Student: The target is a TfoX C-terminal domain-containing protein from Sphaerotilaceae.

Target sequence: MHSDVVSAGWQGLGPRSREQLAAIGIDTPDRLRSCDAFDAYARIKARWPGASRNLVYALLGAQEGRDWRDIARERRTEVLLRLDAMGLAPR

Starting binder sequence: MTLDEIIELMRKAYAEGDYEKMENIADIYYLLMKRLGEIKFTEEEEKRFLDVGIDLQAKRQKELDAQ

Computed backbone of the complex, before any changes:
Amino acid sequence: MHSDVVSAGWQGLGPRSREQLAAIGIDTPDRLRSCDAFDAYARIKARWPGASRNLVYALLGAQEGRDWRDIARERRTEVLLRLDAMGLAPR
Amino acid sequence: MTLDEIIELMRKAYAEGDYEKMENIADIYYLLMKRLGEIKFTEEEEKRFLDVGIDLQAKRQKELDAQ
């Protein structure tokens, strides 16, 4: 039933995202679960300026066990306003 | 500017490989619609807008993961 549990906590995060997260020290499921998704994105964006804002949705999705697309639909305003407050939204 | 025109801008940016521009169009117009009220879309139009942007981003992520 839970053969995918080894991948649990990483759903929606592809190989490139996992490499970037590992580079900033988020390399275990416990660290991913406990991290601040917005802080993690900010650190990754600073190192890789081409990082997509979708990473925030993917991180929240992985932390909550939800599809990042559902996060992107349901929490988009919240996420974009928070990123704007951090100076990380487009203008 | 109509919903169809905004969607076409997103699709064109994607087709040109300008993925940052595509994201910016999606997010800026979304905020103009939701936060500022300067663009008024029905719920169905909003869903259509979101779905196009999400589908393009999913397609791009799949391309990156295949590299």

Tutor: All the structures and binding effects we discuss are computed predictions, not laboratory measurements.

Student: The first design is Glu23Tyr/Asn24Gln/Asp65Tyr. Binder Glu23 hydrogen-bonds to target Ser52 and Arg53, Asn24 contacts target Arg53 and Pro90, and Asp65 rests against target Pro15. Should these substitutions be avoided?

Tutor: As a set, yes: predicted binding drops sharply, so the starting sequence remains our baseline. No reliable bound arrangement emerges. Tyrosine may be unable to replace glutamate's hydrogen bonds, but any of the three substitutions could contribute.

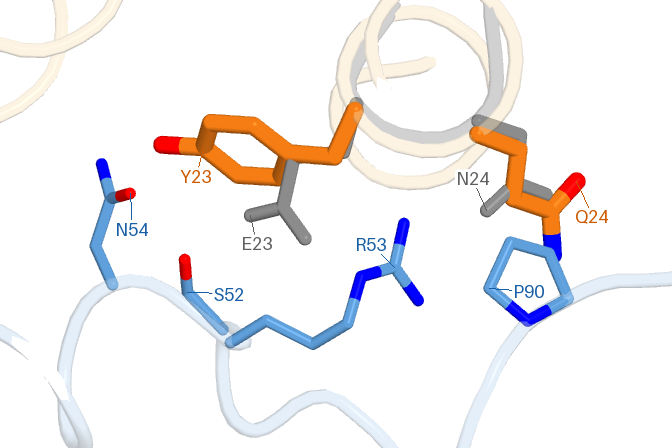
Glu23Tyr/Asn24Gln laid onto the baseline pose, with old side chains gray, new ones orange, and target Ser52, Arg53 and Pro90 blue. These views use one predicted model apiece and draw its polar contacts as dashes; the text goes by what most predictions agree on, which may be fewer bonds.

Student: Binder Asn24 hydrogen-bonds to target Arg53, Leu31 lies against target Leu80, and Lys34 grazes target Thr77. Does Asn24Ser/Leu31Met/Lys34Arg weaken binding?

Tutor: No, predicted binding looks unaffected, and the baseline stays. The shorter Ser24 loses the hydrogen bond, Met31 reaches both target Leu80 and Leu81, and Arg34 remains peripheral. Either that bond matters little or the added packing compensates.

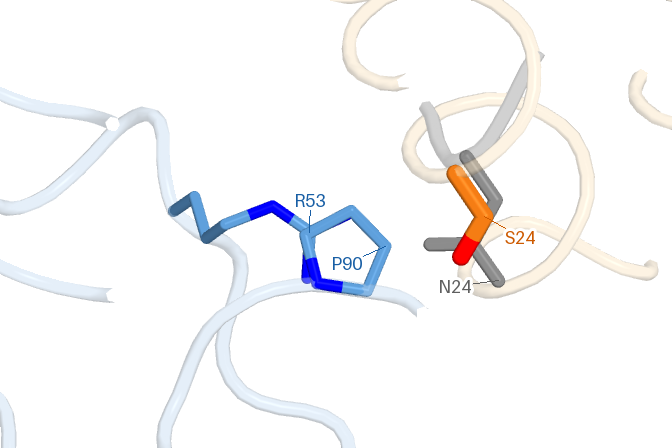
Asn24Ser beside target Arg53 and Pro90.

Student: Glu23Gly/Ala58Leu alters the glutamate at target Ser52 and Arg53 and the alanine against target Trp68. What happens to binding?

Tutor: It is predicted to fall steeply, and neither substitution is kept. The binder's placement is too uncertain to assign contacts. Glycine removes the acidic side chain and tends to destabilise helices, either of which could matter.

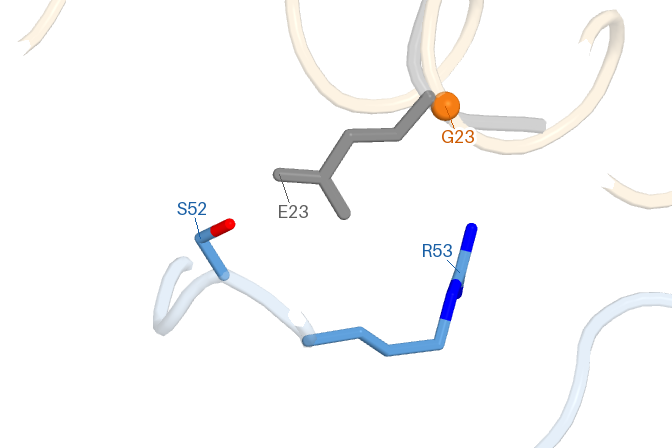
Glu23Gly laid onto the baseline pose near target Ser52 and Arg53.

Student: Binder Leu31 touches target Leu80, and Gln57 touches target Asn54. Is binding lower or higher after Leu31Tyr/Gln57Met?

Tutor: Lower in the prediction, so the baseline holds. Tyr31 still meets target Leu80, while Met57 only brushes target Asn54 and Trp68. A bulky, polar-tipped ring may suit the leucine patch poorly, though looser contact at binder position 57 could also contribute.

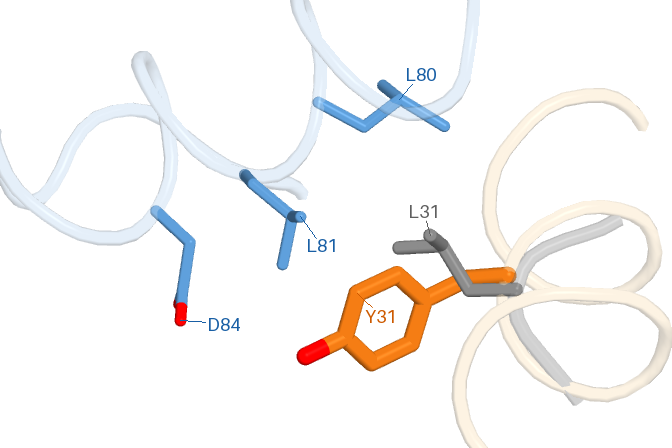
Leu31Tyr with target Leu80, Leu81 and Asp84.

Student: Binder Glu8 has no lasting target contact, Arg35 lies against target Leu81, and Gln57 meets target Asn54. How would you categorise Glu8Ala/Arg35Val/Gln57Leu: affinity-enhancing, affinity-reducing or affinity-neutral?

Tutor: Affinity-enhancing, as modelled, and all three enter the baseline. Ala8 stays off the interface, Val35 keeps the contact with target Leu81, and Leu57 skims target Ser52, Asn54 and Trp68. Binder Tyr30 also gains contact with target Leu80. Valine plausibly suits a leucine neighbour better than charged arginine does, but its share of the gain is unknown.

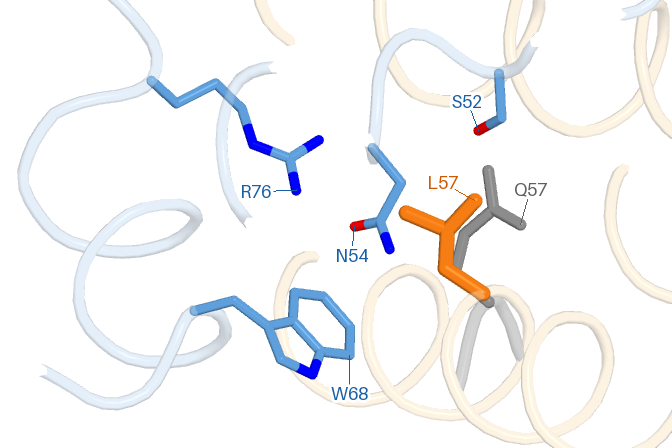
Gln57Leu among target Ser52, Asn54 and Trp68.

Student: Next is Glu23Trp/Tyr30Trp/Ile54Tyr. Binder Glu23 bonds to target Ser52 and Arg53, Tyr30 to target Thr77, and Ile54 nestles among target Trp68, Arg69, Ala72 and Arg73. Is binding enhanced?

Tutor: No, predicted binding is greatly diminished, and the baseline is unchanged. There is no dependable complex to inspect. Three larger side chains may overcrowd sites that already fit closely.

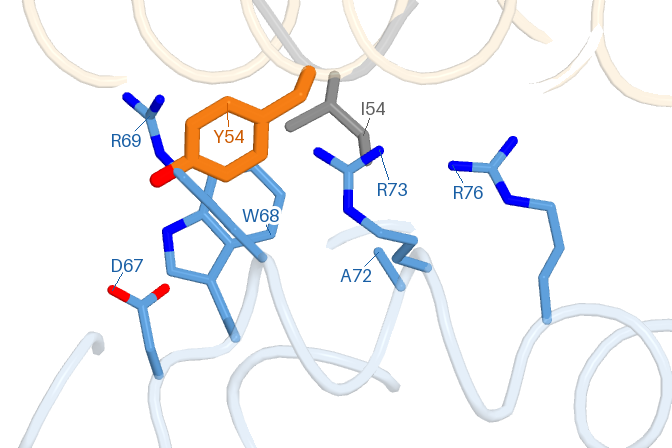
Ile54Tyr laid onto the baseline pose among target Trp68, Arg69, Ala72 and Arg73.

Student: Binder Leu32 makes no consistent target contact, while Leu64 leans on target Arg16. Should Leu32Lys/Leu64Ile be avoided?

Tutor: No, it boosts predicted binding, and both substitutions are carried forward. Ile64 still leans on target Arg16, and Lys32 stays off the interface, so the contacts do not explain the gain.

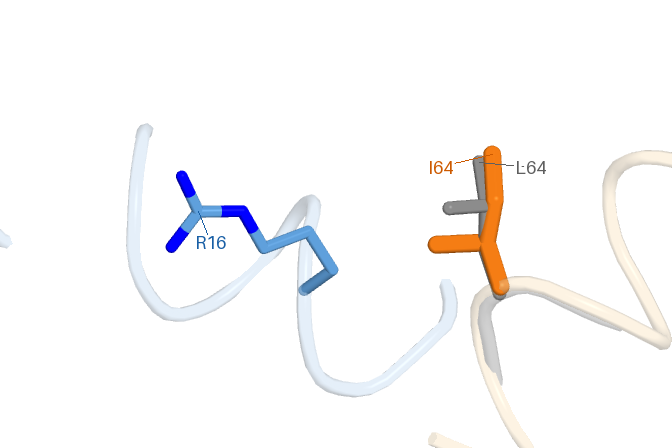
Leu64Ile beside target Arg16.

Student: Binder Asp27 forms salt bridges with target Arg53 and Arg76, Leu50 also touches that Arg76, and Ala58 meets target Trp68. Does Asp27Glu/Leu50Met/Ala58Arg weaken binding?

Tutor: Yes, severely in the prediction, so we keep the baseline. The binder finds no well-defined position. Glutamate's extra length might misplace the charge between the two arginines, or Arg58 might be repelled by target Arg69.

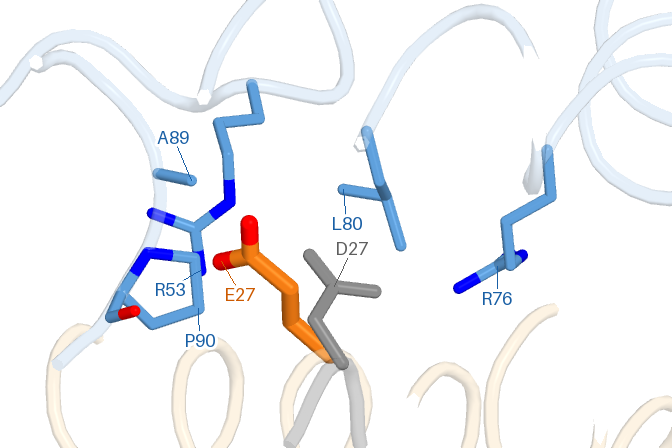
Asp27Glu laid onto the baseline pose near target Arg53, Arg76, Leu80 and Pro90.

Student: In this baseline, binder Glu23 has a salt bridge to target Arg53 besides its hydrogen bonds. Leu57 touches target Asn54, and Ala58 target Trp68. What happens with Glu23Asp/Leu57Met/Ala58Trp?

Tutor: Computed binding goes far down, and the design is set aside. Asp23 holds target Ser52 but loses Arg53, probably because it is shorter. Met57 and Trp58 both contact target Trp68, while binder Ile54 loses that contact, so crowding may add to the cost.

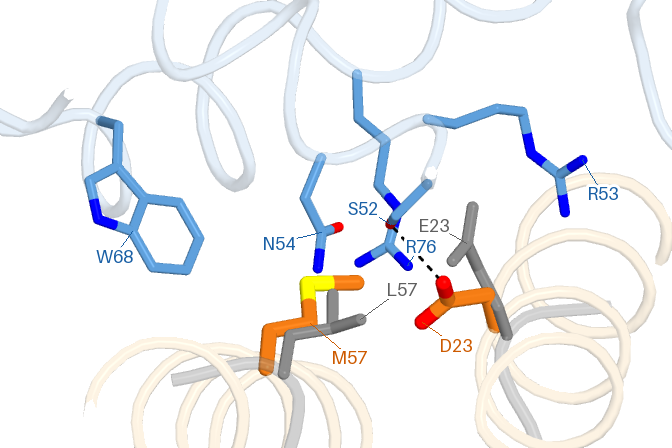
Glu23Asp/Leu57Met with target Ser52, Arg53, Asn54 and Trp68.

Student: Binder Tyr30 spans target Arg76, Thr77 and Leu80, Leu31 shares that Leu80, and Ala58 meets target Trp68. Is binding lower or higher after Tyr30Trp/Leu31Met/Ala58Ile?

Tutor: Neither; it is predicted to be essentially the same, and the baseline stands. Trp30 retains contact with target Arg76 and a hydrogen bond to Thr77, Met31 adds target Leu81, and Ile58 stays against target Trp68. Binder Glu23 loses its salt bridge, and Ile54 its contact with target Ala72. Tryptophan may suffice because, like tyrosine, it is an aromatic hydrogen-bond donor.

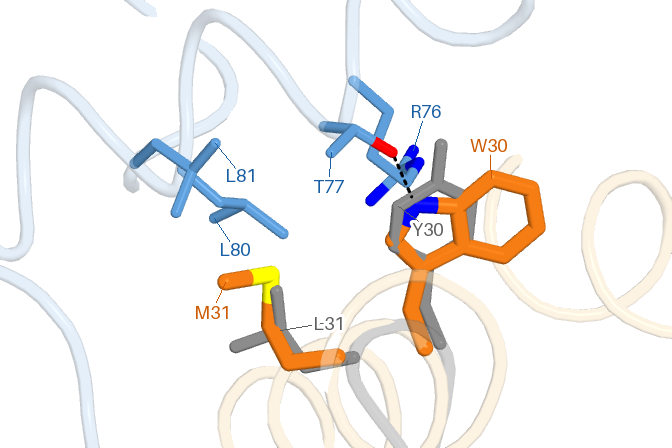
Tyr30Trp/Leu31Met against target Arg76, Thr77, Leu80 and Leu81.

Student: Glu23Leu/Asp27Ala/Tyr30Gln replaces both acids paired with target Arg53 and the ring bonded to target Thr77. Which affinity category does it belong in?

Tutor: Strongly affinity-reducing, by prediction, so nothing is kept. No trustworthy binding mode appears. Removing both acids probably leaves target Arg53 and Arg76 without their charge partners, and glutamine offers less packing surface than tyrosine.

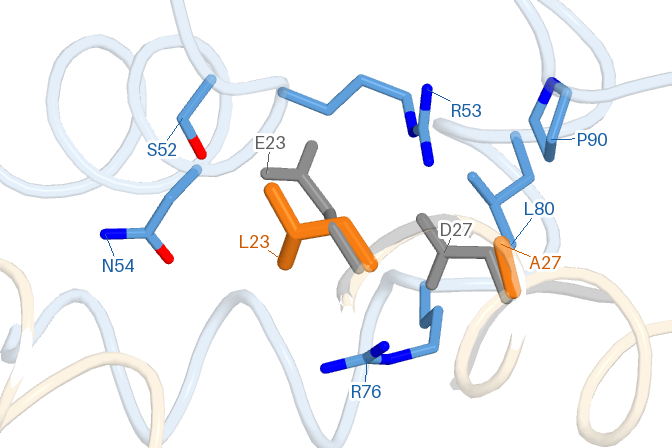
Glu23Leu/Asp27Ala laid onto the baseline pose near target Ser52, Arg53 and Arg76.

Student: Binder Met22 has no regular target partner, Leu31 contacts target Leu80, and Val35 now only grazes target Thr77 and Leu81. Is binding enhanced by Met22Phe/Leu31Tyr/Val35Arg?

Tutor: No, modelled binding is much diminished, and the baseline remains. Phe22 stays off the interface, Tyr31 adds a hydrogen bond to the target's Leu80 backbone, and Arg35 rests on target Leu81. However, binder Glu23 loses its salt bridge, and Tyr30 its bond to the target's Thr77 backbone. Tyr31 may shift the helix, and restoring Arg35 may undo an earlier gain.

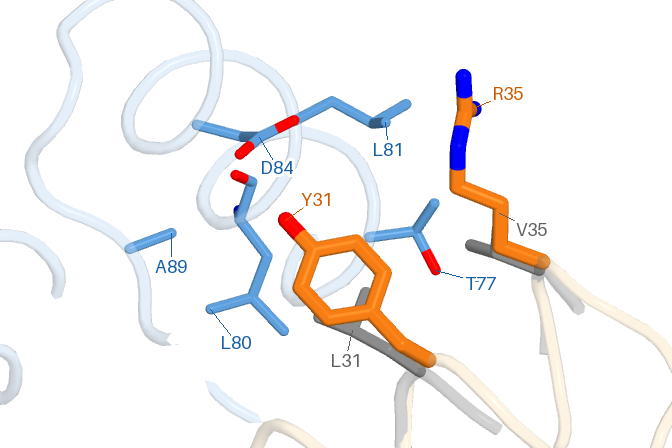
Leu31Tyr/Val35Arg with target Thr77, Leu80 and Leu81.

Student: Binder Glu23 engages target Ser52 and Arg53, Leu50 touches target Arg76, and Asp65 target Pro15. Should Glu23Trp/Leu50Glu/Asp65Val be avoided?

Tutor: Yes, expected binding drops heavily, leaving the baseline in place. Trp23 lies against target Arg53 and Arg76 without glutamate's polar bonds, Glu50 hardly reaches that Arg76, and binder Val65 and Ile64 both disengage. The new ring's packing apparently cannot repay these losses.

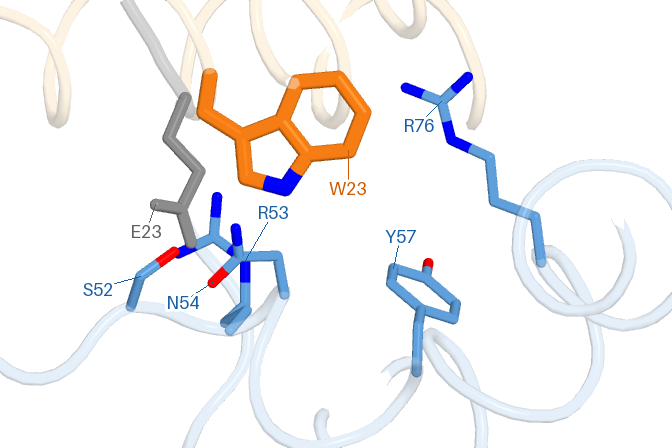
Glu23Trp among target Ser52, Arg53 and Arg76.

Student: Glu23Asp/Val35Ile/Asp65Ser changes the same glutamate, the valine skimming target Thr77 and Leu81, and the aspartate on target Pro15. Does it weaken binding?

Tutor: Yes, by a large predicted margin, so it is not adopted. Ile35 sits more firmly against target Thr77 and Leu81, but binder Ser65 and Ile64 lose their contacts. Asp23 bonds to target Ser52 and, through its own backbone, Arg53, yet lacks the salt bridge and the bond to that arginine's backbone. Keeping the charge without the reach seems insufficient.

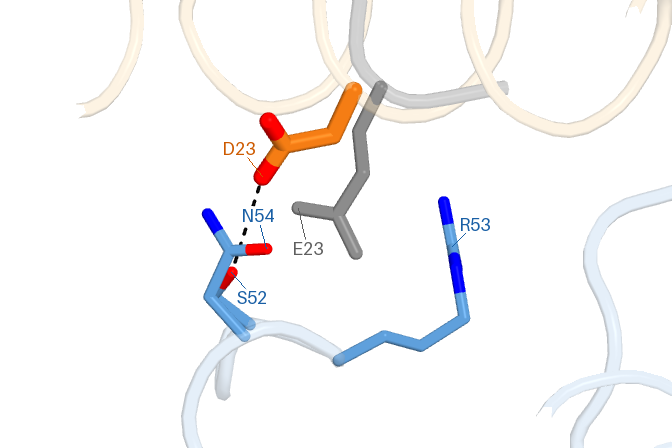
Glu23Asp beside target Ser52, Arg53 and Asn54.

Student: Binder Leu57 rests against target Asn54, and Ala58 against target Trp68. What happens to binding with Leu57Met/Ala58Glu?

Tutor: It is predicted to stay put, and so the baseline does too. Both contacts persist, and Glu58 adds a salt bridge to target Arg69. Such a pair may bring little net benefit when water already solvates both charges well.

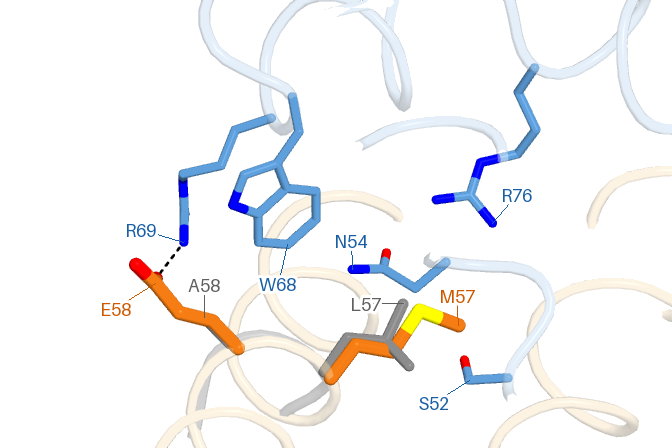
Leu57Met/Ala58Glu with target Asn54, Trp68 and Arg69.

Student: Binder Glu23 bonds to target Ser52 and Arg53, Ala58 meets target Trp68, and Ile64 target Arg16. Is binding lower or higher after Glu23Asn/Ala58Met/Ile64Ala?

Tutor: Far lower, as computed, and the baseline holds. Asn23 makes only glancing contacts and Ala64 loses target Arg16, although Met58 reaches target Trp68 and Arg69. The shorter, neutral asparagine is a likely culprit, perhaps together with the trimmed side chain at binder position 64.

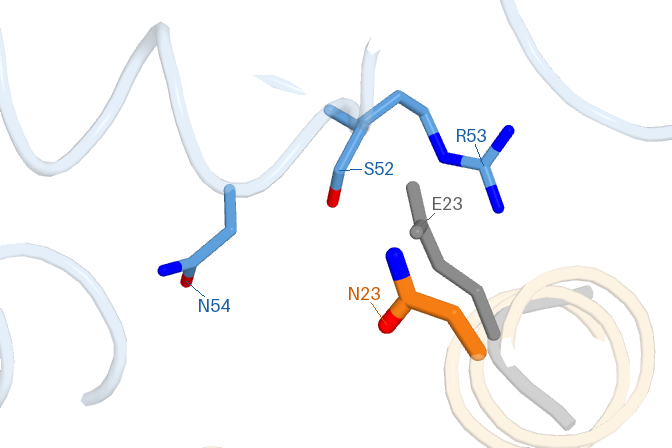
Glu23Asn near target Ser52, Arg53 and Asn54.

Student: Binder Ala26, Tyr29 and Asp55 all lack persistent target contacts. How would you categorise Ala26Phe/Tyr29Ser/Asp55Glu?

Tutor: Affinity-enhancing in the prediction, and all three join the baseline. Phe26 now lies against target Arg76, while binder Leu50 switches from that arginine to target Arg73. Ser29 and Glu55 remain off the interface. Aromatic rings pair well with arginine's flat, charged end, making Phe26 a plausible cause, though it is never tested alone.

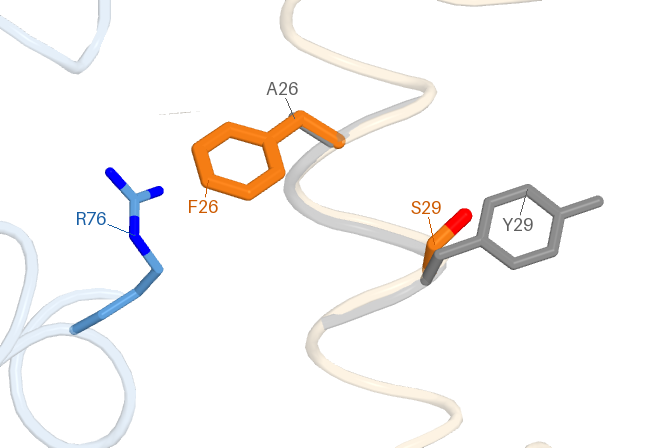
Ala26Phe/Tyr29Ser with target Arg76.

Student: Binder Glu23 still engages target Ser52 and Arg53, Ile28 touches target Pro90 and Arg91, and Leu50 target Arg73. Is binding enhanced by Glu23Asp/Ile28Val/Leu50Phe?

Tutor: No, predicted binding is diminished, so the baseline stays. Asp23 again lacks the salt bridge and the bond to the target's Arg53 backbone, Val28 loses target Arg91, and Phe50 keeps target Arg73. The two shortened side chains may simply reach less well.

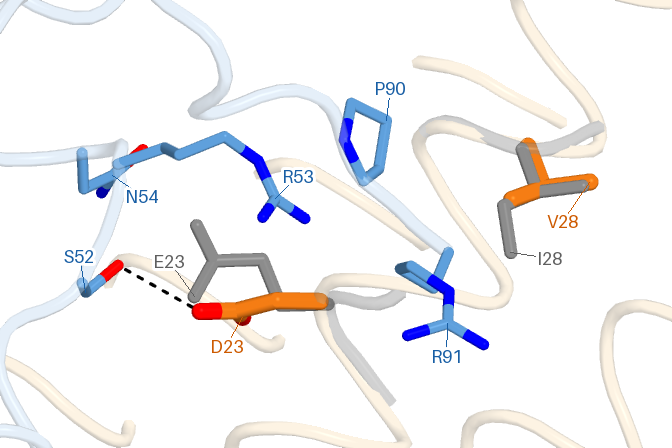
Glu23Asp/Ile28Val with target Ser52, Arg53, Pro90 and Arg91.

Student: Binder Phe26 and Tyr30 both contact target Arg76, and the tyrosine hydrogen-bonds to target Thr77. What happens with Phe26Trp/Tyr30Phe?

Tutor: Binding is expected to go down, and neither substitution is retained. Both rings keep their packing partners, but Phe30 has no hydroxyl to bond with target Thr77, and binder Glu23 loses its salt bridge. The missing hydroxyl is a reasonable explanation, although the larger Trp26 could also disturb the fit.

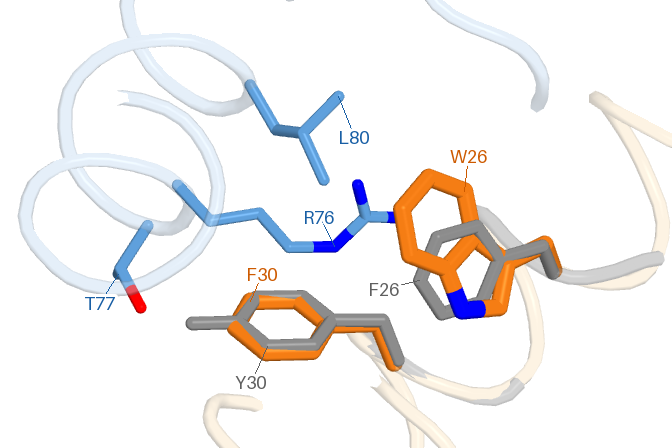
Phe26Trp/Tyr30Phe against target Arg76, Thr77 and Leu80.

Student: Which design is best overall?

Tutor: The one combining Glu8Ala/Arg35Val/Gln57Leu, Leu32Lys/Leu64Ile and Ala26Phe/Tyr29Ser/Asp55Glu. It is predicted to bind far better than the start, with a confidently modelled interface.

Its sequence is: MTLDEIIALMRKAYAEGDYEKMENIFDISYLKMKVLGEIKFTEEEEKRFLDVGIELLAKRQKEIDAQ

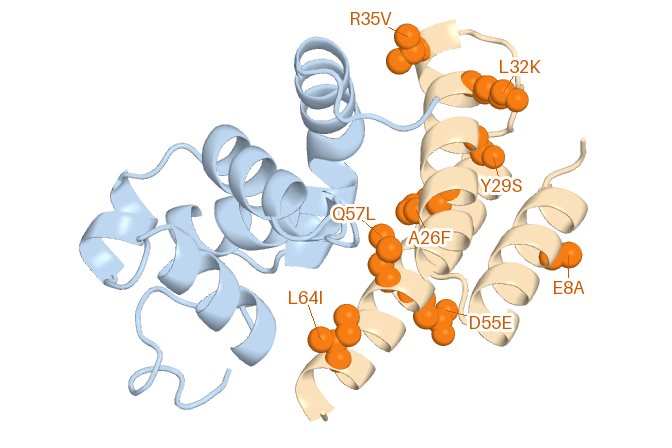
The whole final complex, with the target pale blue, the binder pale orange, and side chains that differ from the start as orange spheres.

Student: So what does this target want from a binder?

Tutor: The predictions favour well-placed acids facing its arginines: binder Glu23 at target Ser52 and Arg53, Asp27 between target Arg53 and Arg76, and Asp51, which is never varied, at target Arg73. Every design replacing Glu23 or Asp27 fares worse, even with charge preserved, although other substitutions always accompany these.

Around the acids, they favour aromatic and aliphatic packing. That means Phe26 against target Arg76, a hydrogen-bonding ring at binder position 30 for target Thr77, leucine or methionine at 31 and valine at 35 for target Leu80 and Leu81, and Ile54 beside target Trp68. Binder Ile28 on target Pro90 and Ile64 on target Arg16 extend the interface, while binder positions 57 and 58 tolerate some variety.

The predictions argue against changing the length or charge of Glu23 or Asp27, putting tyrosine at binder position 31, or enlarging several closely fitted residues together. They also suggest that an extra salt bridge or hydrogen bond need not help, especially when existing contacts are lost along the way.